# Fitting a nanobody to a Haloferax HTH domain

The HTH domain-containing protein from Haloferax sulfurifontis poses a problem of mixed chemistry. Across the helices, strands and loops of this site, hydrophobic side chains lie among charged ones, so a binder has to cover the former without leaving the latter buried and unpaired.

Target sequence: MSDGQGHNDYSNTTSTTRSNRSYEDDEFLTAVEMYAPASTREVADEVGCTFRTARTRLERLEAAERIRRKDFDQLTVWLATE

Starting nanobody: QVQLQESGGGLVQAGGSLRLSCAASGSTFSILVMGWYRQAPGKEREFVAGITPRGNAIYADSVKGRFTISRDNDTVYLQMNSLKPEDTAVYYCAAYARIGGSSDNVGTYWGQGTQVTVSS

Backbone model:
């Protein structure tokens, strides 16, 4: 098992790392707050997920009014709301 | 508030290079995003490149591979290589900035523009 195997000794076999695709909202919120403003790529890199995953989760958080976006045509950055 | 000062524009032959600079100054601000836009006669202003505080850069397709944006604190640069006549335009520096310490006071600020003319 190259890198996906982690036992706890044994957890390596059955679970993937954080890339089990089960990300918490707080991971995205923390990335946005830490780098304010953060681009979608910067959030993806910080959380360790794909761009598309970051985009989807950030859009959900925006819809829930937890963050807001600013678009510069082809560059989107995200800011925490207060 | 925030004042943006561009420099480095001018006349250059096709295939040549120019380096634009833009320095931000003013009282009590922090620069969040910096970038470059351009506007040719009779056309709408278009995005050229933008850069985040961590140095993540995005480019318009028309300039990828020829232009490089970089940033040093509150100064942004645009290195323009392999210039073409269609790059002729007024180039504007833009900054997305927070004024004071509150996230409430964010806005977009623009420079006066610098002319770039590429002759064949």
């Amino acid at each position: 098992m190259s890198d996906g195997q982690g036992h706890n000794d044994y957890s390596n076999t059955t679970s993937t790392t954080r890339s089990n695709r089960s990300y918490e909202d707080d991971e995205f919120l923390t990335a946005v707050e830490m780098y304010a403003p953060a681009s979608t790529r910067e959030v993806a890199d910080e959380v360790g997920c794909t761009f598309r995953t970051a985009r989807t989760r950030l859009e959900r958080l925006e819809a829930a009014e937890r963050i807001r976006r600013k678009d510069f045509d082809q560059l989107t950055v995200w800011l925490a709301t207060e | 508030q925030v004042q943006l000062q561009e420099s480095g524009g001018g006349l250059v032959q096709a295939g040549g290079s120019l380096r634009l600079s833009c320095a931000a100054s003013g009282s009590t601000f922090s620069i969040l995003v910096m970038g470059w836009y351009r506007q040719a006669p009779g056309k709408e202003r278009e995005f050229v490149a933008g850069i985040t505080p961590r140095g993540n850069a995005i480019y318009a397709d028309s300039v990828k591979g020829r232009f490089t944006i970089s940033r040093d604190n509150d100064t942004v640069y645009l290195q323009m290589n392999s210039l073409k006549p269609e790059d002729t335009a007024v180039y504007y520096c833009a900054a997305y900035a927070r004024i004071g310490g509150s996230s409430d006071n964010v806005g977009t600020y623009w420079g006066q523009g610098t002319q770039v003319t590429v002759s064949s």

Every structure and effect on binding here is a computed, presumably reasonable guess rather than a measurement. Numbering is sequential along each chain, not an antibody scheme, and all mutations are in the binder.

## Round 1: Gly50Arg/Thr52Asn

Both mutations sit in CDR2, whose contacts are unknown because the starting design has no reliable pose. The variant ranks lower than the start, which remains the current lead. It cannot be placed reliably either, so contacts offer no explanation.

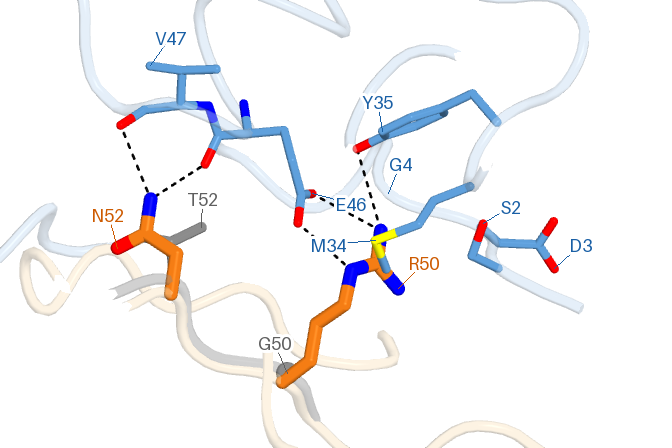
Gly50Arg/Thr52Asn with the old binder overlaid on the new pose, old side chains in gray, new in orange, and target residues including Met34, Tyr35 and Glu46 in blue. Dashes in these pictures mark polar contacts in a single prediction; some don't hold up in repeat predictions, and the text doesn't count them.

## Round 2: Ile58Val/Ser103Leu

This pair trims Ile58 in CDR2 and makes Ser103 in CDR3 hydrophobic, again with no known prior contacts. It outperforms the start in silico and becomes the current lead.

A definite pose emerges, with Val58 against target Gln74 and Leu75, and a backbone hydrogen bond linking Leu103 to target Arg68. Either mutation could be responsible.

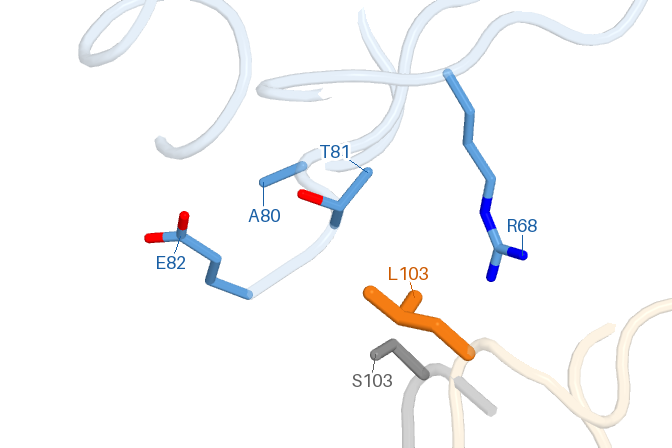
Ser103Leu with target Arg68, Ala80, Thr81 and Glu82.

## Round 3: Thr52Val/Tyr96Arg

Thr52 hydrogen-bonds to target Glu42 and touches target Leu75, while Tyr96 in CDR3 lies against target Lys70, Phe72 and Val77. Replacing both scores below the current lead.

The pose becomes uncertain. Valine lacks threonine's hydroxyl, and arginine brings positive charge near a target lysine, so both are plausible culprits.

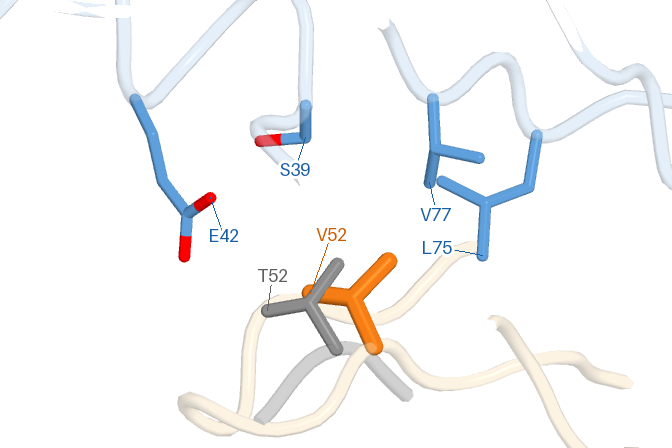
Thr52Val with target Ser39, Glu42, Leu75 and Val77.

## Round 4: Gly50Leu/Thr52Tyr

Larger residues replace Gly50, which grazes target Leu75, and Thr52, the partner of target Glu42. The result ranks lower and has no dependable placement. Crowding or loss of the threonine hydrogen bond could account for it.

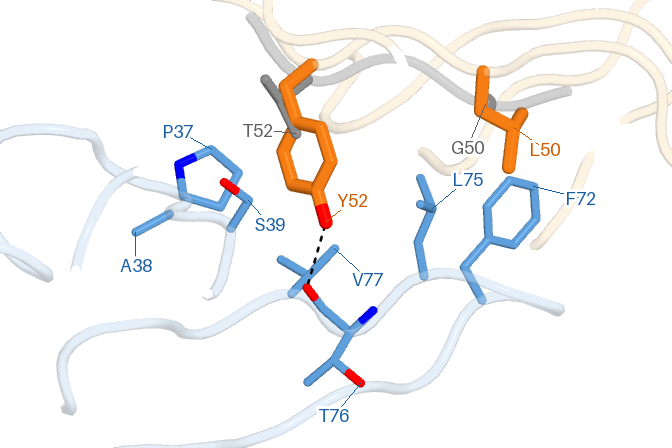
Gly50Leu/Thr52Tyr with target residues including Pro37, Phe72 and Leu75.

## Round 5: Asn56Ser/Val58Leu

In CDR2, Asn56 hydrogen-bonds to target Ser39 and rests against target Glu42, while Val58 meets target Gln74 and Leu75. Shortening the first and lengthening the second underperforms in silico.

No trustworthy pose remains. Leucine may fit poorly in valine's place, but the two effects are not separated.

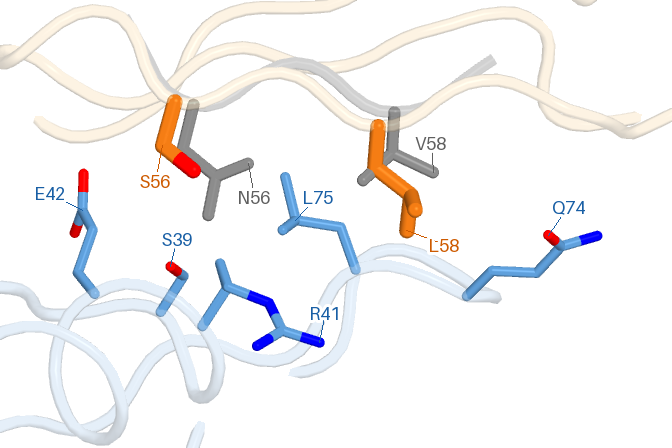
Asn56Ser/Val58Leu with target Ser39, Arg41, Glu42, Gln74 and Leu75.

## Round 6: Leu32Gln

Leu32 in CDR1 sits against target Pro37. With glutamine there, the design scores below the current lead and its pose is unresolved. A polar amide is probably a poor partner for proline's nonpolar ring.

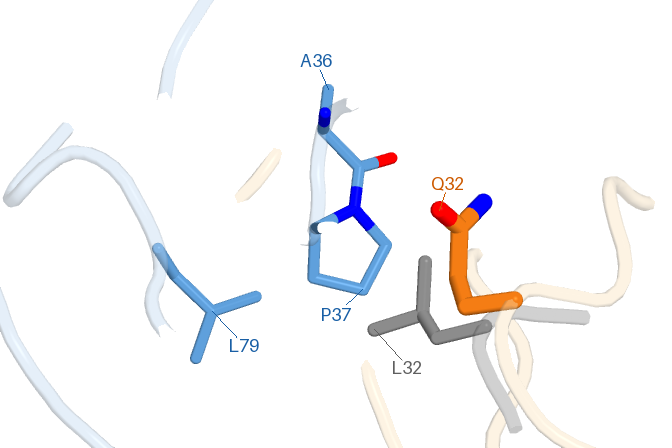
Leu32Gln with target Ala36, Pro37 and Leu79.

## Round 7: Leu103Tyr

Leu103 so far contributes a backbone hydrogen bond to target Arg68. Tyrosine ranks higher and is carried forward.

It keeps that bond and adds packing against target Leu79 and Ala80. Elsewhere, binder Leu32 reaches target Leu79, and binder Tyr96 touches target Asp71 and hydrogen-bonds to its backbone. Broader coverage of the strands likely explains the gain.

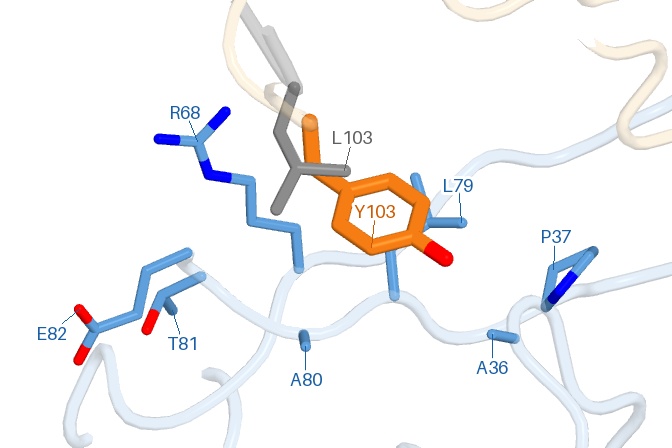
Leu103Tyr with target residues including Arg68, Leu79 and Ala80.

## Round 8: Tyr96Leu/Tyr103Leu

Tyr96 contacts target Lys70, Asp71 and Phe72, and Tyr103 contacts target Arg68, Leu79 and Ala80. The double leucine variant scores far above the current lead and replaces it.

Leu96 touches only target Lys70, while Leu103 lies against target Arg68, Leu79 and Thr81. This design differs from the round 2 design only by Tyr96Leu, which therefore earns the credit for the net gain. The smaller residue may let CDR3 settle better.

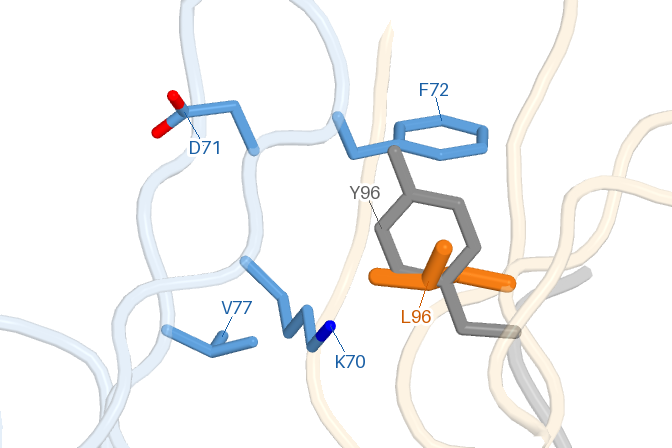
Tyr96Leu with target Lys70, Asp71, Phe72 and Val77.

## Round 9: Arg98Lys

Arg98 in CDR3 only brushes target Leu79. Lysine ranks about level, so arginine stays.

Lys98 makes no persistent contact, although binder Leu103 regains its backbone hydrogen bond to target Arg68. A swap that preserves charge at the periphery apparently matters little.

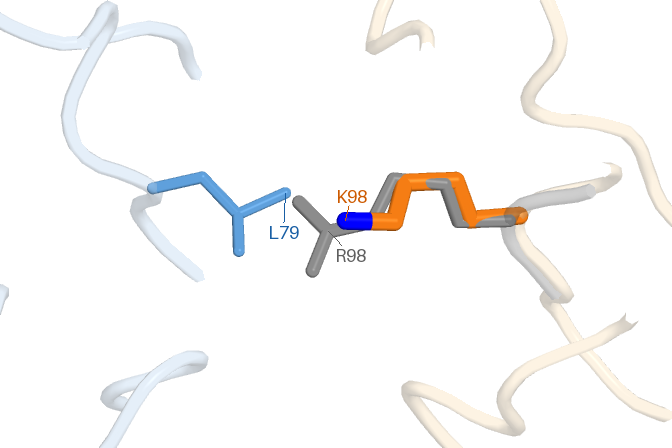
Arg98Lys with target Leu79.

## Round 10: Val33Ile/Pro53Val

Val33 in CDR1 nestles against target Phe72, Leu75 and Val77, and Pro53 in CDR2 meets target Pro37. Mutating both ranks far lower.

Ile33 keeps the same partners, but Val53 hardly reaches target Pro37. Losing proline's packing and rigidity is a likely cost, though isoleucine's extra bulk may contribute.

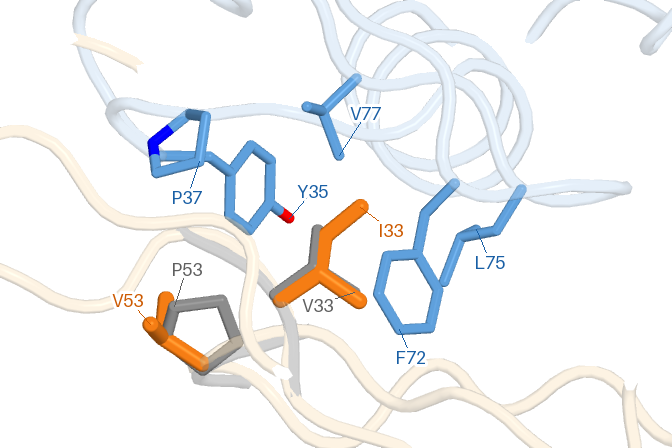
Val33Ile/Pro53Val with target Tyr35, Pro37, Phe72, Leu75 and Val77.

## Round 11: Leu32Val/Asn56Met

Leu32 bridges target Pro37 and Leu79. Asn56 hydrogen-bonds to target Ser39 and leans on target Arg41 and Glu42. The variant underperforms the current lead in silico.

Val32 no longer reaches target Leu79, and Met56 keeps the packing but loses the hydrogen bond. These losses seem to outweigh a new contact between binder Leu96 and target Phe72.

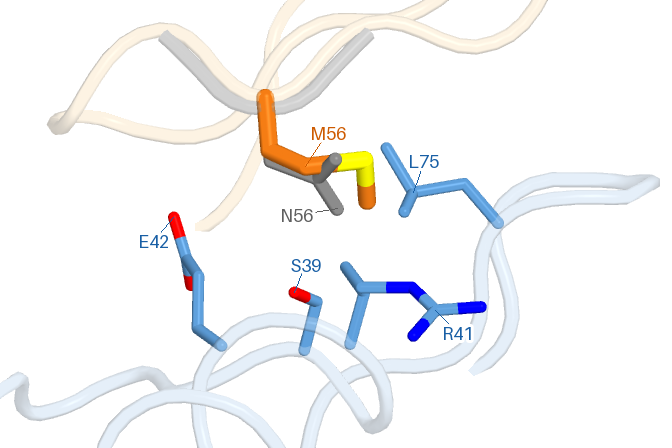
Asn56Met with target Ser39, Arg41, Glu42 and Leu75.

## Round 12: Pro53Gly/Arg54Asp

These CDR2 neighbours rest on target Pro37 and Tyr35, respectively. Their replacement scores far below the current lead, leaving no credible pose. Glycine may loosen the loop, while aspartate shortens the reach and adds negative charge against an already acidic target.

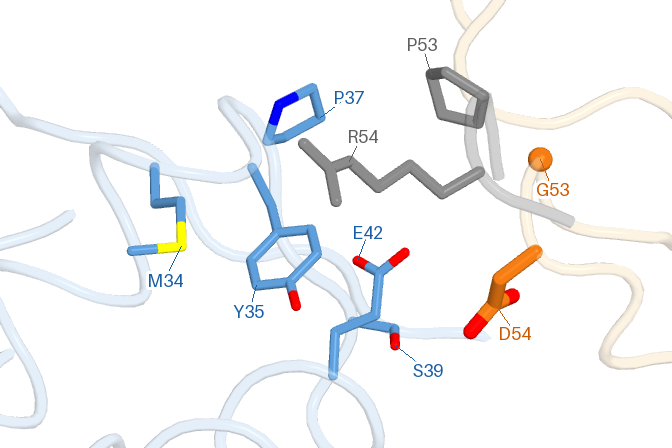
Pro53Gly/Arg54Asp with target residues including Met34, Tyr35 and Pro37.

## Round 13: Val33Phe/Gly35Leu

Both mutations add bulk to CDR1, where Val33 covers target Phe72, Leu75 and Val77, and Gly35 just skims target Phe72. The design ranks far lower.

The pose shifts, putting Phe33 on target Pro37, Leu75 and Val77, and Leu35 on target Phe72. Binder Leu32, Tyr37 and Thr52 lose their packing against target Leu79, Phe72 and Leu75, respectively. Binder Tyr37 gains a hydrogen bond to target Asp73, but binder Asp104 approaches the like-charged target Glu82. The added volume probably pushes the binder out of register.

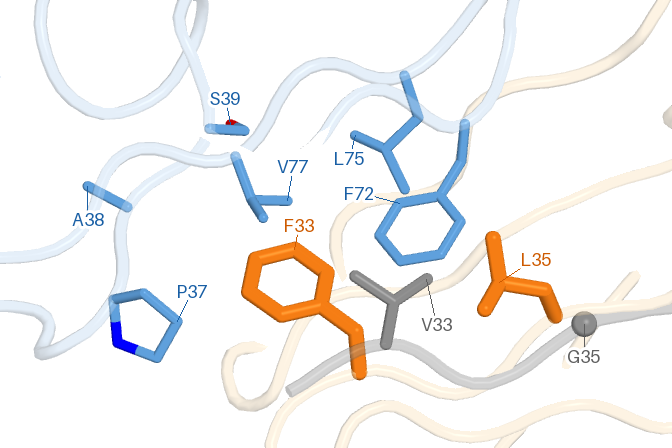
Val33Phe/Gly35Leu with target residues including Pro37, Phe72, Leu75 and Val77.

## Round 14: Asn56Ser/Asn105Asp

Asn56 bonds to target Ser39 and touches target Arg41 and Glu42, whereas Asn105 in CDR3 has no lasting contact. This pair scores above the current lead and takes over.

Ser56 preserves the hydrogen bond and the contact with target Glu42. Asp105 still has no steady partner, but binder Leu103 gains a backbone hydrogen bond to target Lys70, perhaps through a small loop adjustment. Neither mutation can be credited alone, although serine's presence here casts suspicion on Val58Leu in round 5.

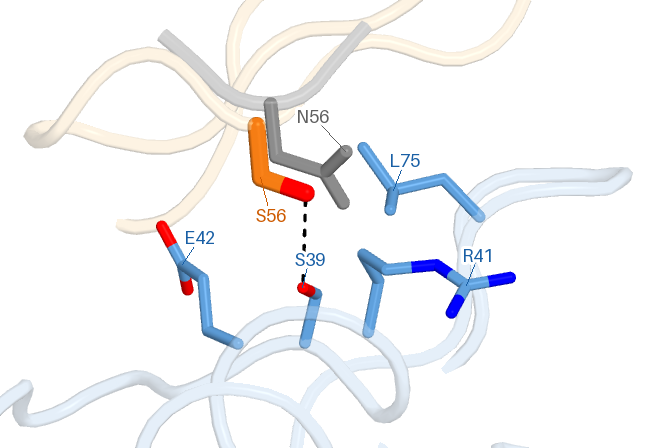
Asn56Ser with target Ser39, Arg41, Glu42 and Leu75.

## Round 15: Tyr59Thr

Tyr59 in CDR2 makes only glancing contact with target Gln74. The ranking is essentially unchanged, and the current lead stands. Thr59 is equally marginal, suggesting that this position contributes little.

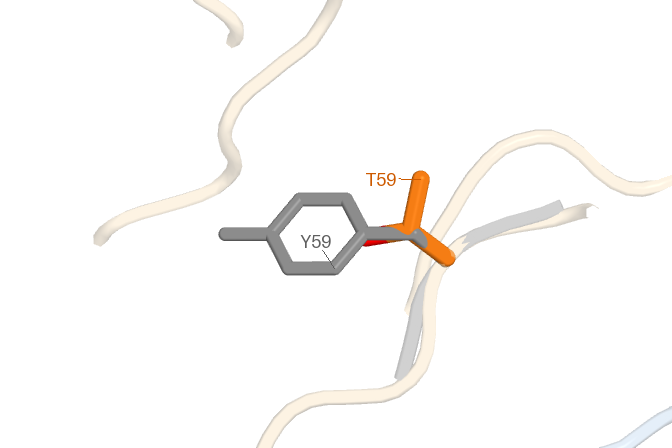
Tyr59Thr, with no target residue near enough to draw.

## Round 16: Pro53Val/Arg98Ala

Pro53 lies against target Pro37, and Arg98 lightly touches target Leu79. The variant underperforms in silico by a wide margin.

Neither new residue holds a contact. Binder Arg54 loses its hydrogen bond to the target Met34 backbone and picks up target Glu42. Binder Leu103 trades packing against target Arg68 for a backbone hydrogen bond, and binder Leu96 gains target Phe72. Every variant lacking Pro53 ranks far lower, which implicates the proline, although it is never changed alone.

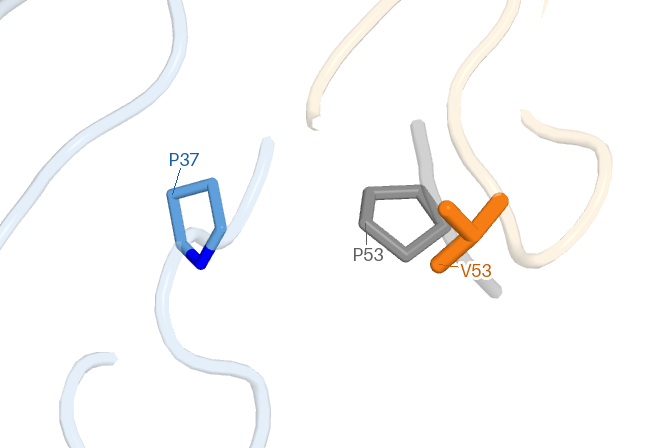
Pro53Val with target Pro37.

## What the predictions favor

The best design comes from round 14 and carries Asn56Ser/Ile58Val/Tyr96Leu/Ser103Leu/Asn105Asp. It ranks far higher than the start, with a confidently predicted interface.

Final sequence: QVQLQESGGGLVQAGGSLRLSCAASGSTFSILVMGWYRQAPGKEREFVAGITPRGSAVYADSVKGRFTISRDNDTVYLQMNSLKPEDTAVYYCAALARIGGSLDDVGTYWGQGTQVTVSS

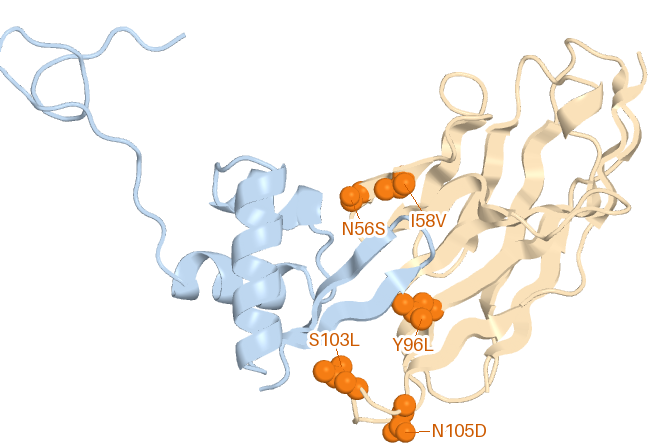
The final complex, with the target pale blue, the binder pale orange and side chains that differ from the start as orange spheres.

The predictions favor moderately sized hydrophobic residues at the centre. Binder Val33 and Val58, supported by Tyr37, Phe47 and Ala94, cover the target patch around Phe72 and Leu75. Binder Leu32 and Pro53 meet target Pro37. In CDR3, leucine is preferred to tyrosine at 96, and a large side chain at 103 reaches target Leu79.

Around that centre, the modelled interface uses matched polar groups. Binder Thr52 and Ser56 hydrogen-bond to target Glu42 and Ser39, binder Arg54 bonds to the target Met34 backbone, and binder Asp104 forms a salt bridge with target Arg68.

The predictions argue against a polar or shorter residue at binder position 32, extra bulk at 33, 35 or 50, replacing Pro53, and removing the CDR2 hydrogen bonds. Most of these warnings come from paired mutations, so blame at any single position remains an inference.